Client: My target is an HTH LytTR-type domain-containing protein from Mycoplasmatota: MIEYLTNHREGTIIYQTDGFYISKYSLLYTIEHLCMEYLFTYSGYRKAVKHVFNFTHLVPIYLDEDLQFIAVKRVRDYDNIFINIKSIDHIEQQKDMLQITFTSGRKLYIKMSLYRYNKLIENLSIIRNTKVKHFH

The starting design is a 79-residue minibinder: QEYVDFLGLSNEASKEVISELVRNGITVRGYYNEKGAIVMPEKDAQELLARLKRKNPEAYRRAQRIIARDRREQAAAAQ

Predicted starting complex, target first:
């Protein structure tokens, strides 16, 4: 199961439950191709979400029940991270950081308030519910 | 399938060889054991080297020098 993706010196690293995957391709390219496996483009998806829901900031990605991503920062930010929320075991607020613990025990620290995190989860739920309604 | 240390290397040398592979457009899938060492099936590690040799023989020779250096350092540390 994918846990999170981030930029790496040689391209992108994808952390998985028991390992990793490293390629020369950028984070945005990697996300775009992951979306294309589900027959849509990330850019087209963002346009549709903006049109339907007016979400324009840190647009969450619903791929399937096991692959649901939030973005920590803007796509252009080198320190951006896409996090699969389905792989999260729990989250703890620590001062100005969130400590995310994945089901594998891997930890990730992000600079985000719990309020903002919960807002991203709410937006993802809205997107998911709309997709499920149309696909039954 | 048995998962062993990547090419028998230390983690430092493993990262150097993986960097040569990725720089040359070879995607690497690896695993971590309980000690955080980079592991994969030996067959898969040998296939990555074979692909590097075909794509960039000079990068392959650099990887072989890294492997040889690391083997000497491991042998010295065992004494």
């Amino acid at each position: 199961m994918i846990e999170y993706l981030t930029n790496h010196r040689e391209g992108t690293i994808i952390y998985q439950t028991d390992g990793f995957y490293i390629s020369k391709y950028s984070l945005l390219y990697t996300i775009e191709h992951l979306c294309m496996e589900y027959l849509f483009t990330y850019s087209g998806y963002r346009k549709a979400v903006k049109h339907v829901f007016n979400f324009t900031h840190l647009v969450p990605i619903y791929l399937d029940e096991d692959l649901q991503f939030i973005a920590v920062k803007r796509v252009r930010d080198y320190d951006n991270i896409f996090i699969n929320i389905k792989s999260i075991d729990h989250i703890e607020q620590q001062k100005d950081m969130l400590q995310i613990t994945f089901t594998s025990g891997r930890k990730l620290y992000i600079k985000m308030s719990l309020y903002r995190y919960n807002k991203l989860i709410e937006n993802l739920s809205i997107i998911r519910n709309t997709k499920v309604k149309h696909f039954h | 399938q048995e998962y062993v240390d990547f090419l028998g290397l230390s983690n430092e040398a493993s990262k150097e060889v993986i960097s040569e592979l990725v720089r040359n457009g070879i995607t690497v899938r690896g695993y971590y054991n309980e000690k955080g060492a980079i592991v994969m099936p030996e067959k898969d590690a040998q296939e990555l080297l074979a692909r590097l040799k075909r794509k960039n023989p000079e990068a392959y020779r650099r990887a072989q020098r890294i492997i040889a250096r690391d083997r000497r350092e491991q042998a010295a540390a065992a004494q």

How does it sit?

Consultant: All structures and outcomes here are computed, not measured. The binder's first strand pairs with the target through backbone hydrogen bonds, from Val28, Gly30 and Tyr32 to target Ile22, Phe20 and Asp18, respectively. From the binder's first helix, Ser19 hydrogen-bonds to target Glu10, and Val22 rests against target Glu10, Ile22, Ser23 and Lys24. Ile38, on its second strand, touches target Phe20.

Client: Is complex formation favoured or disfavoured by Val28Pro/Gly30Ala in the binder?

Consultant: Strongly disfavoured, by prediction. Both positions originally pair with the target strand, and the variant has no reliable placement. Proline lacks the amide hydrogen used in strand pairing, a plausible cause, though alanine may contribute.

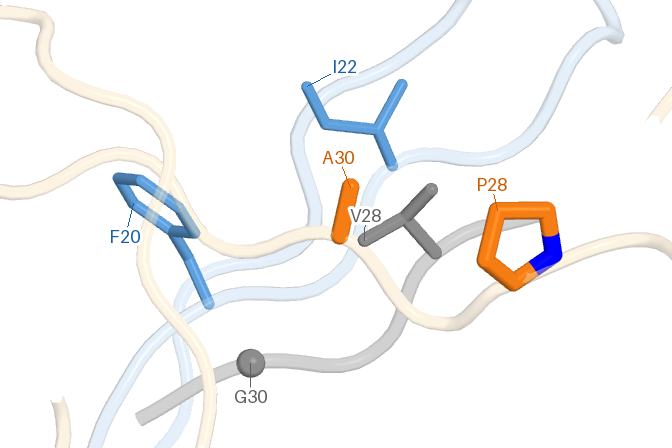
Val28Pro/Gly30Ala near target Phe20 and Ile22, with old side chains gray, new ones orange and target residues blue. These views use one predicted model apiece and draw its polar contacts as dashes; the discussion ignores those that don't recur across predictions.

Client: What happens to binding with Gly30Asp/Tyr31Phe?

Consultant: Predicted binding decreases sharply. Gly30's bond to target Phe20 and Tyr31's contact with target Asp18 give way to an uncertain arrangement. Aspartate may be hard to accommodate beside an aromatic ring.

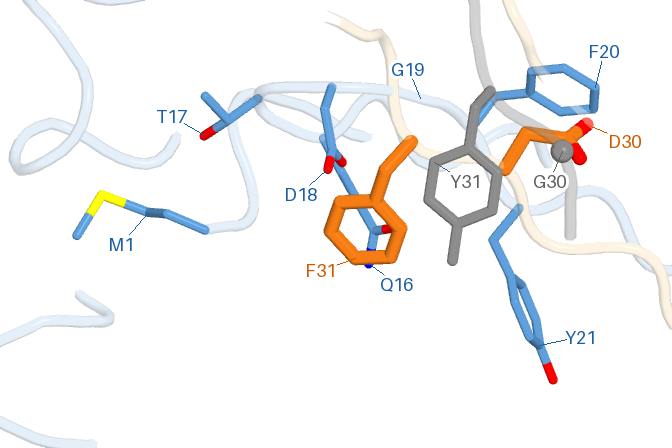
Gly30Asp/Tyr31Phe overlaid on the earlier pose, near target Asp18, Gly19 and Phe20.

Client: Would Gly30Trp/Tyr31Lys hold the target more firmly?

Consultant: No, far less firmly in the prediction. The same contacts are at stake, and no dependable pose emerges. Tryptophan could crowd the paired strands, while lysine removes the ring lying against target Asp18.

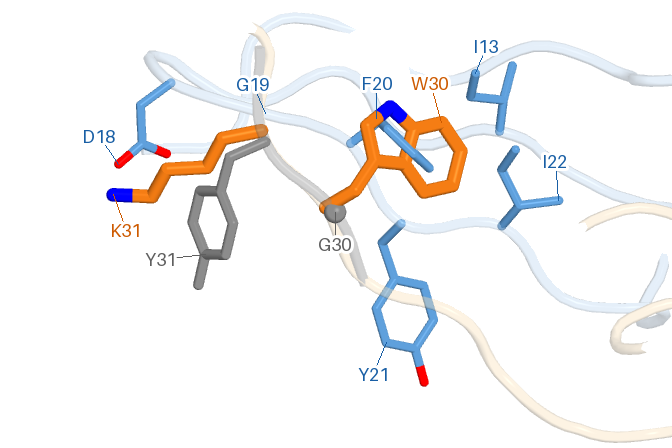
Gly30Trp/Tyr31Lys overlaid on the earlier pose, near target Asp18, Phe20 and Ile22.

Client: Were the binder to carry Gly30Ile/Tyr32Glu, how would it fare?

Consultant: Likely far worse than the start, with its position unresolved. Besides its backbone bond, Tyr32 lies against target Gly19 and Phe20. This variant removes that ring and adds branched bulk at binder position 30, so the effects cannot be separated.

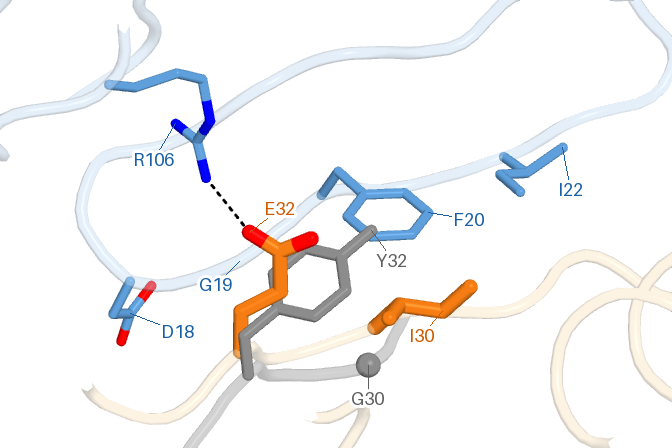
Gly30Ile/Tyr32Glu near target Asp18, Phe20, Ile22 and Arg106.

Client: How does Thr27Ile/Gly30Tyr compare with the best design so far?

Consultant: It probably underperforms by a wide margin. Thr27, in a binder loop, touches target Tyr21 and Ser23, but the variant's contacts are unclear. Replacing glycine with a large ring may obstruct the pairing with target Phe20.

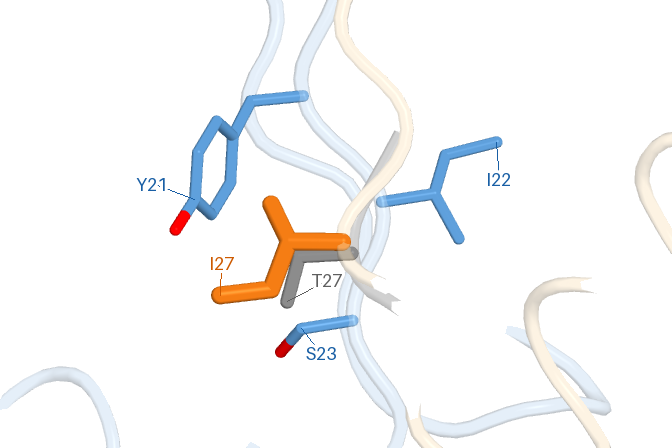
Thr27Ile overlaid on the earlier pose, near target Tyr21, Ile22 and Ser23.

Client: Does Val28Glu/Tyr31Phe favour complex formation?

Consultant: It is predicted to disfavour it heavily, leaving no convincing pose even with Gly30 intact. Valine suits strands, so glutamate may weaken the pairing with target Ile22. The ring beside target Asp18 also loses its hydroxyl.

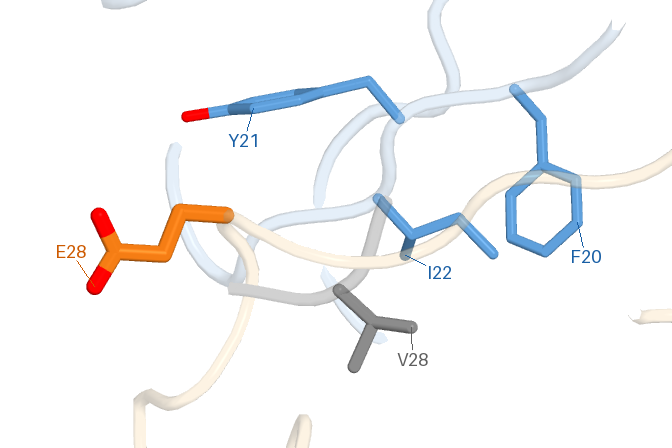
Val28Glu overlaid on the earlier pose, near target Phe20, Tyr21 and Ile22.

Client: If I introduce Val28Pro/Tyr32Phe, what happens?

Consultant: Expected binding drops steeply, and the binder's placement is uncertain. Phenylalanine keeps a ring that could cover target Gly19 and Phe20, so I suspect proline disrupts the backbone bonding to target Ile22.

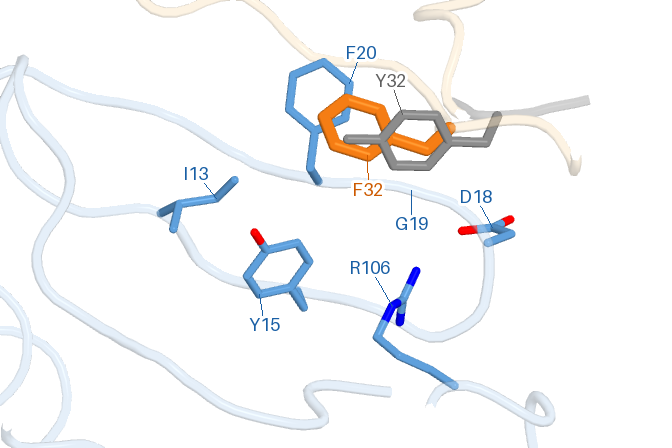
Tyr32Phe overlaid on the earlier pose, near target Asp18, Gly19 and Phe20.

Client: Would Ser19Val/Ile38Asn give a firmer hold?

Consultant: No, a much weaker one is predicted, without a trustworthy pose. Valine cannot make serine's hydrogen bond to target Glu10, and polar asparagine is probably a poorer partner than isoleucine for target Phe20.

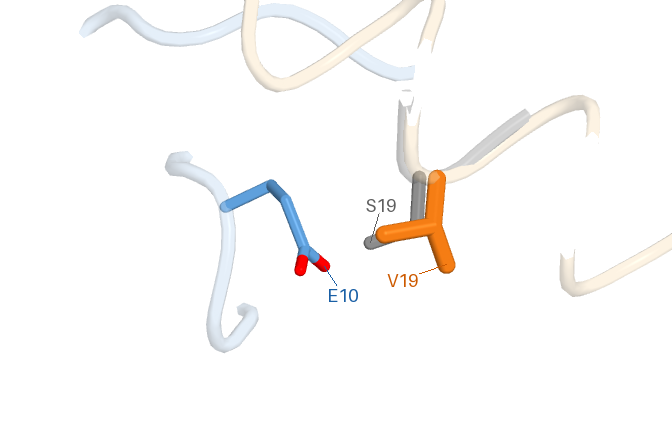
Ser19Val overlaid on the earlier pose, near target Glu10.

Client: How would Thr27Trp/Tyr32Phe fare?

Consultant: Likely worse than the start. Tryptophan may be too large for threonine's place against target Tyr21 and Ser23, and the ring beside target Phe20 loses its hydroxyl. With no settled pose, the cause stays open.

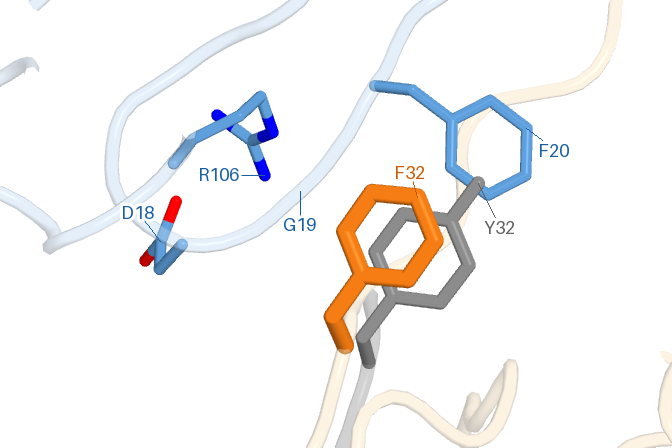
Tyr32Phe near target Asp18, Gly19, Phe20 and Arg106.

Client: How do you rate Ser19Leu/Arg29Lys?

Consultant: It probably matches the start, which remains the best design so far. Leu19 loses the hydrogen bond to target Glu10. Lys29 loses arginine's bond to target Gln16 but still leans on target Tyr21. A new salt bridge from binder Arg23 to target Glu10 may compensate.

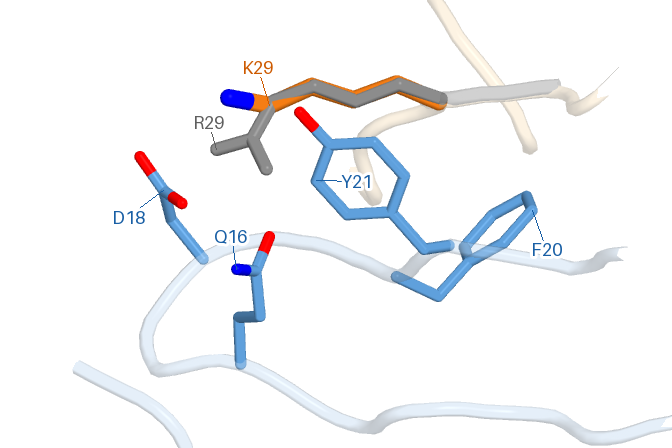
Arg29Lys near target Gln16, Asp18 and Tyr21.

Client: Is the complex favoured or disfavoured by Gly30Ser/Tyr31Trp?

Consultant: Greatly disfavoured, as modelled, and the old contacts with target Phe20 and Asp18 can no longer be assigned. Even a small side chain may be unwelcome at binder position 30, although tryptophan's share is not isolated.

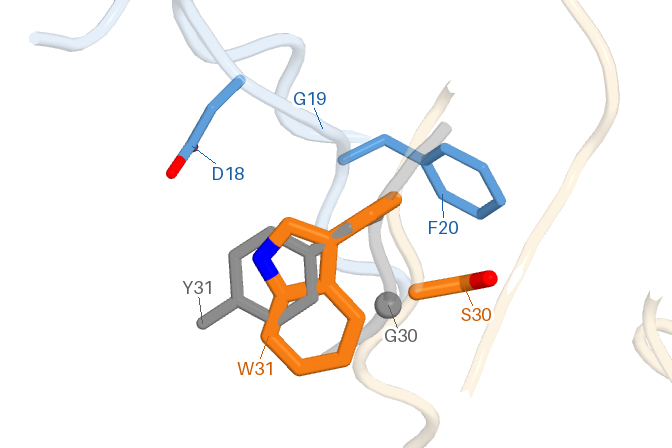
Gly30Ser/Tyr31Trp near target Asp18, Gly19 and Phe20.

Client: What does Arg29Thr/Tyr32Glu do to binding?

Consultant: Predicted binding decreases, with no clear docking arrangement. Threonine may be too short to replace arginine against target Gln16 and Tyr21, while glutamate removes the aromatic cover over target Gly19 and Phe20.

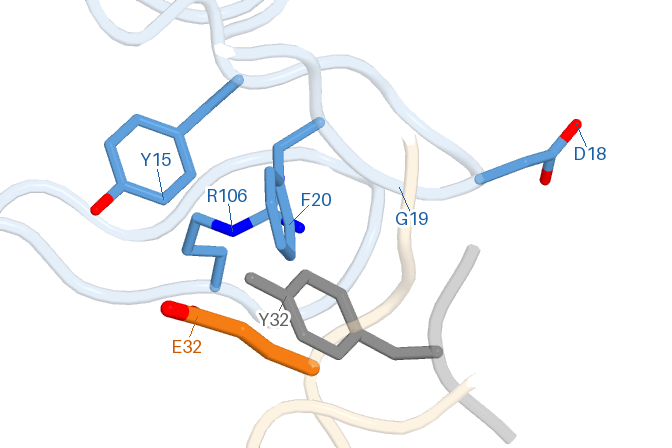
Tyr32Glu near target Asp18, Gly19, Phe20 and Arg106.

Client: Would the binder hold on more firmly with Ser19Asp/Ala63Ile?

Consultant: Yes, more firmly, by prediction. Asp19 trades serine's bond to target Glu10 for a hydrogen bond to target His8, plus packing and a salt bridge with target Arg9. That charge pairing plausibly helps, since position 63, in the binder's third helix, makes no lasting target contact before or after. Neither swap is tested alone, and both carry forward.

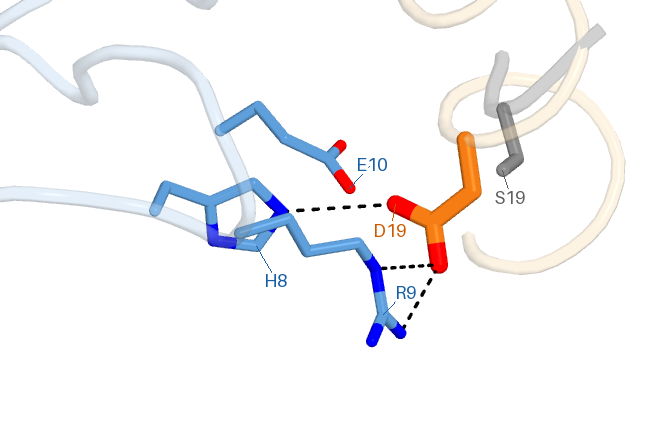
Ser19Asp near target His8, Arg9 and Glu10.

Client: Were that design to carry Tyr31Trp/Tyr32Glu, how would it fare?

Consultant: Likely better, so both swaps join the best design so far. Trp31 keeps tyrosine's contact with target Asp18, adds a hydrogen bond to it and extends over target Gly19, as suits a broader ring with an NH donor. Glu32 still touches target Phe20 but gives up the Gly19 contact and the backbone bond to Asp18.

Elsewhere, binder Arg29 gains a hydrogen bond to the backbone of target Asp18, while binder Ile18 loses its packing with target Phe20, and Asp19 its bond to target His8. Both swaps appear in earlier, poorer variants, so their value seems to depend on the accompanying changes.

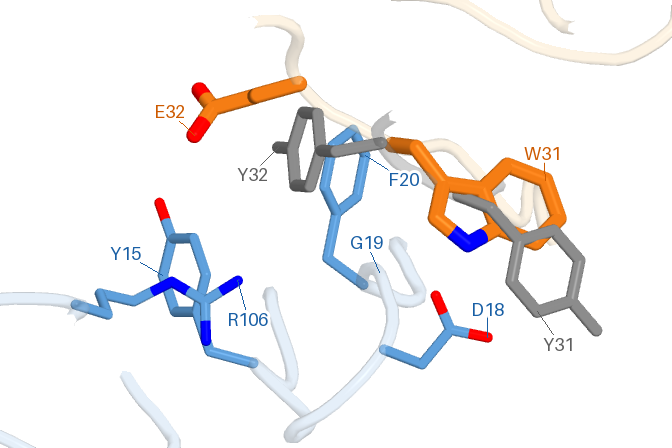
Tyr31Trp/Tyr32Glu near target Asp18, Gly19, Phe20 and Arg106.

Client: How does adding Ile18Met/Val22Arg compare with that design?

Consultant: It probably underperforms badly, and its pose is unresolved. Binder Ile18 only grazes target Ile22, whereas binder Val22 nestles against target Ile22, Ser23 and Lys24. A long, positive arginine may fit poorly there, especially near a lysine.

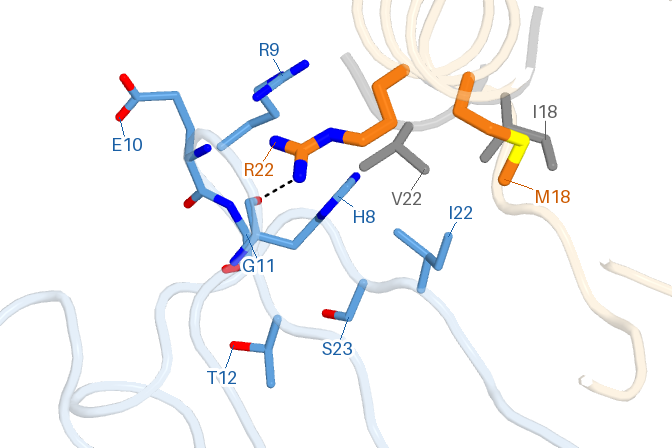
Ile18Met/Val22Arg near target Arg9, Glu10, Ile22 and Ser23.

Client: Does Gly30Val/Ile38Lys favour or disfavour the complex?

Consultant: The prediction strongly disfavours it. Yet Val30 keeps the backbone bond to target Phe20, and both new side chains touch that residue. Binder Glu32 even gains a backbone bond to target Asp18, contact with Gly19 and a salt bridge with Arg106.

However, binder Arg29 and Trp31 lose their hydrogen bonds to target Asp18, and Trp31 its packing there. Those losses, or lysine's charge beside a hydrophobic ring, may outweigh the gains; the contacts alone do not settle it.

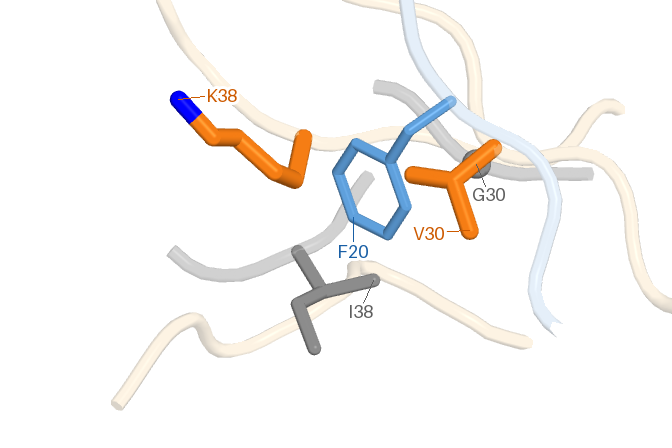
Gly30Val/Ile38Lys near target Phe20.

Client: What happens to binding if I introduce Ile18Lys/Arg29Met?

Consultant: Computed binding falls sharply, with no reliable pose. Arg29 lies against target Tyr21 and holds target Asp18 through a salt bridge and a hydrogen bond, neither of which methionine can reproduce. Lysine also brings charge near the target's hydrophobic Ile22.

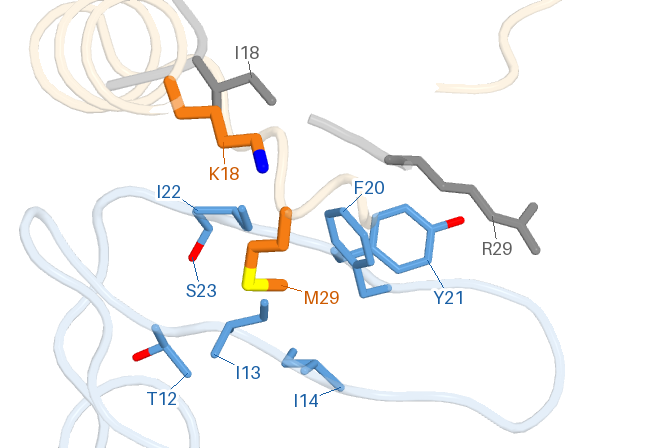
Ile18Lys/Arg29Met overlaid on the earlier pose, near target Phe20, Tyr21 and Ile22.

Client: Which design comes out best overall?

Consultant: The one carrying Ser19Asp/Tyr31Trp/Tyr32Glu/Ala63Ile, predicted to be far better than the start, with a confidently modelled interface: QEYVDFLGLSNEASKEVIDELVRNGITVRGWENEKGAIVMPEKDAQELLARLKRKNPEAYRRIQRIIARDRREQAAAAQ

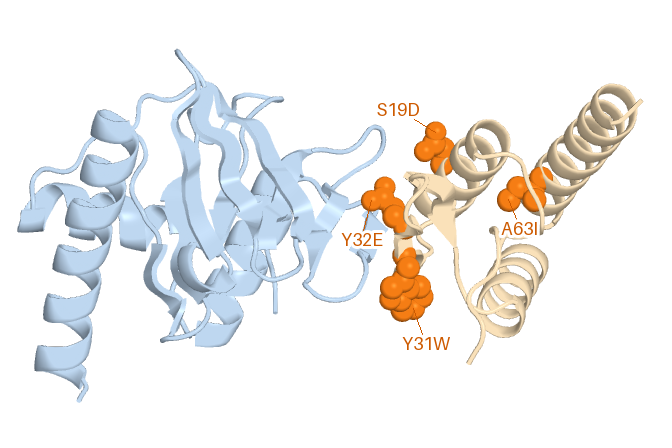
The final complex, with the target pale blue, the binder pale orange and side chains that differ from the start as orange spheres.

Client: So what does this target want from a binder?

Consultant: The predictions favour a strand that pairs with target Ile22 and Phe20 through binder Val28 and Gly30. Around it, they favour a long, positive Arg29 and an aromatic, hydrogen-bonding Trp31 for target Asp18, plus an acidic Asp19 for target Arg9. Compact Val22 and Thr27 cover the target from Tyr21 to Lys24, and hydrophobic Ile38 meets target Phe20. Glu32 is favoured in the company of Trp31.

They argue against replacing Gly30, since every variant doing so fares far worse. Proline or glutamate at binder position 28, bulk at 22 or 27, uncharged residues at 29 and polar ones at 38 also look risky. Each warning is an inference from paired swaps.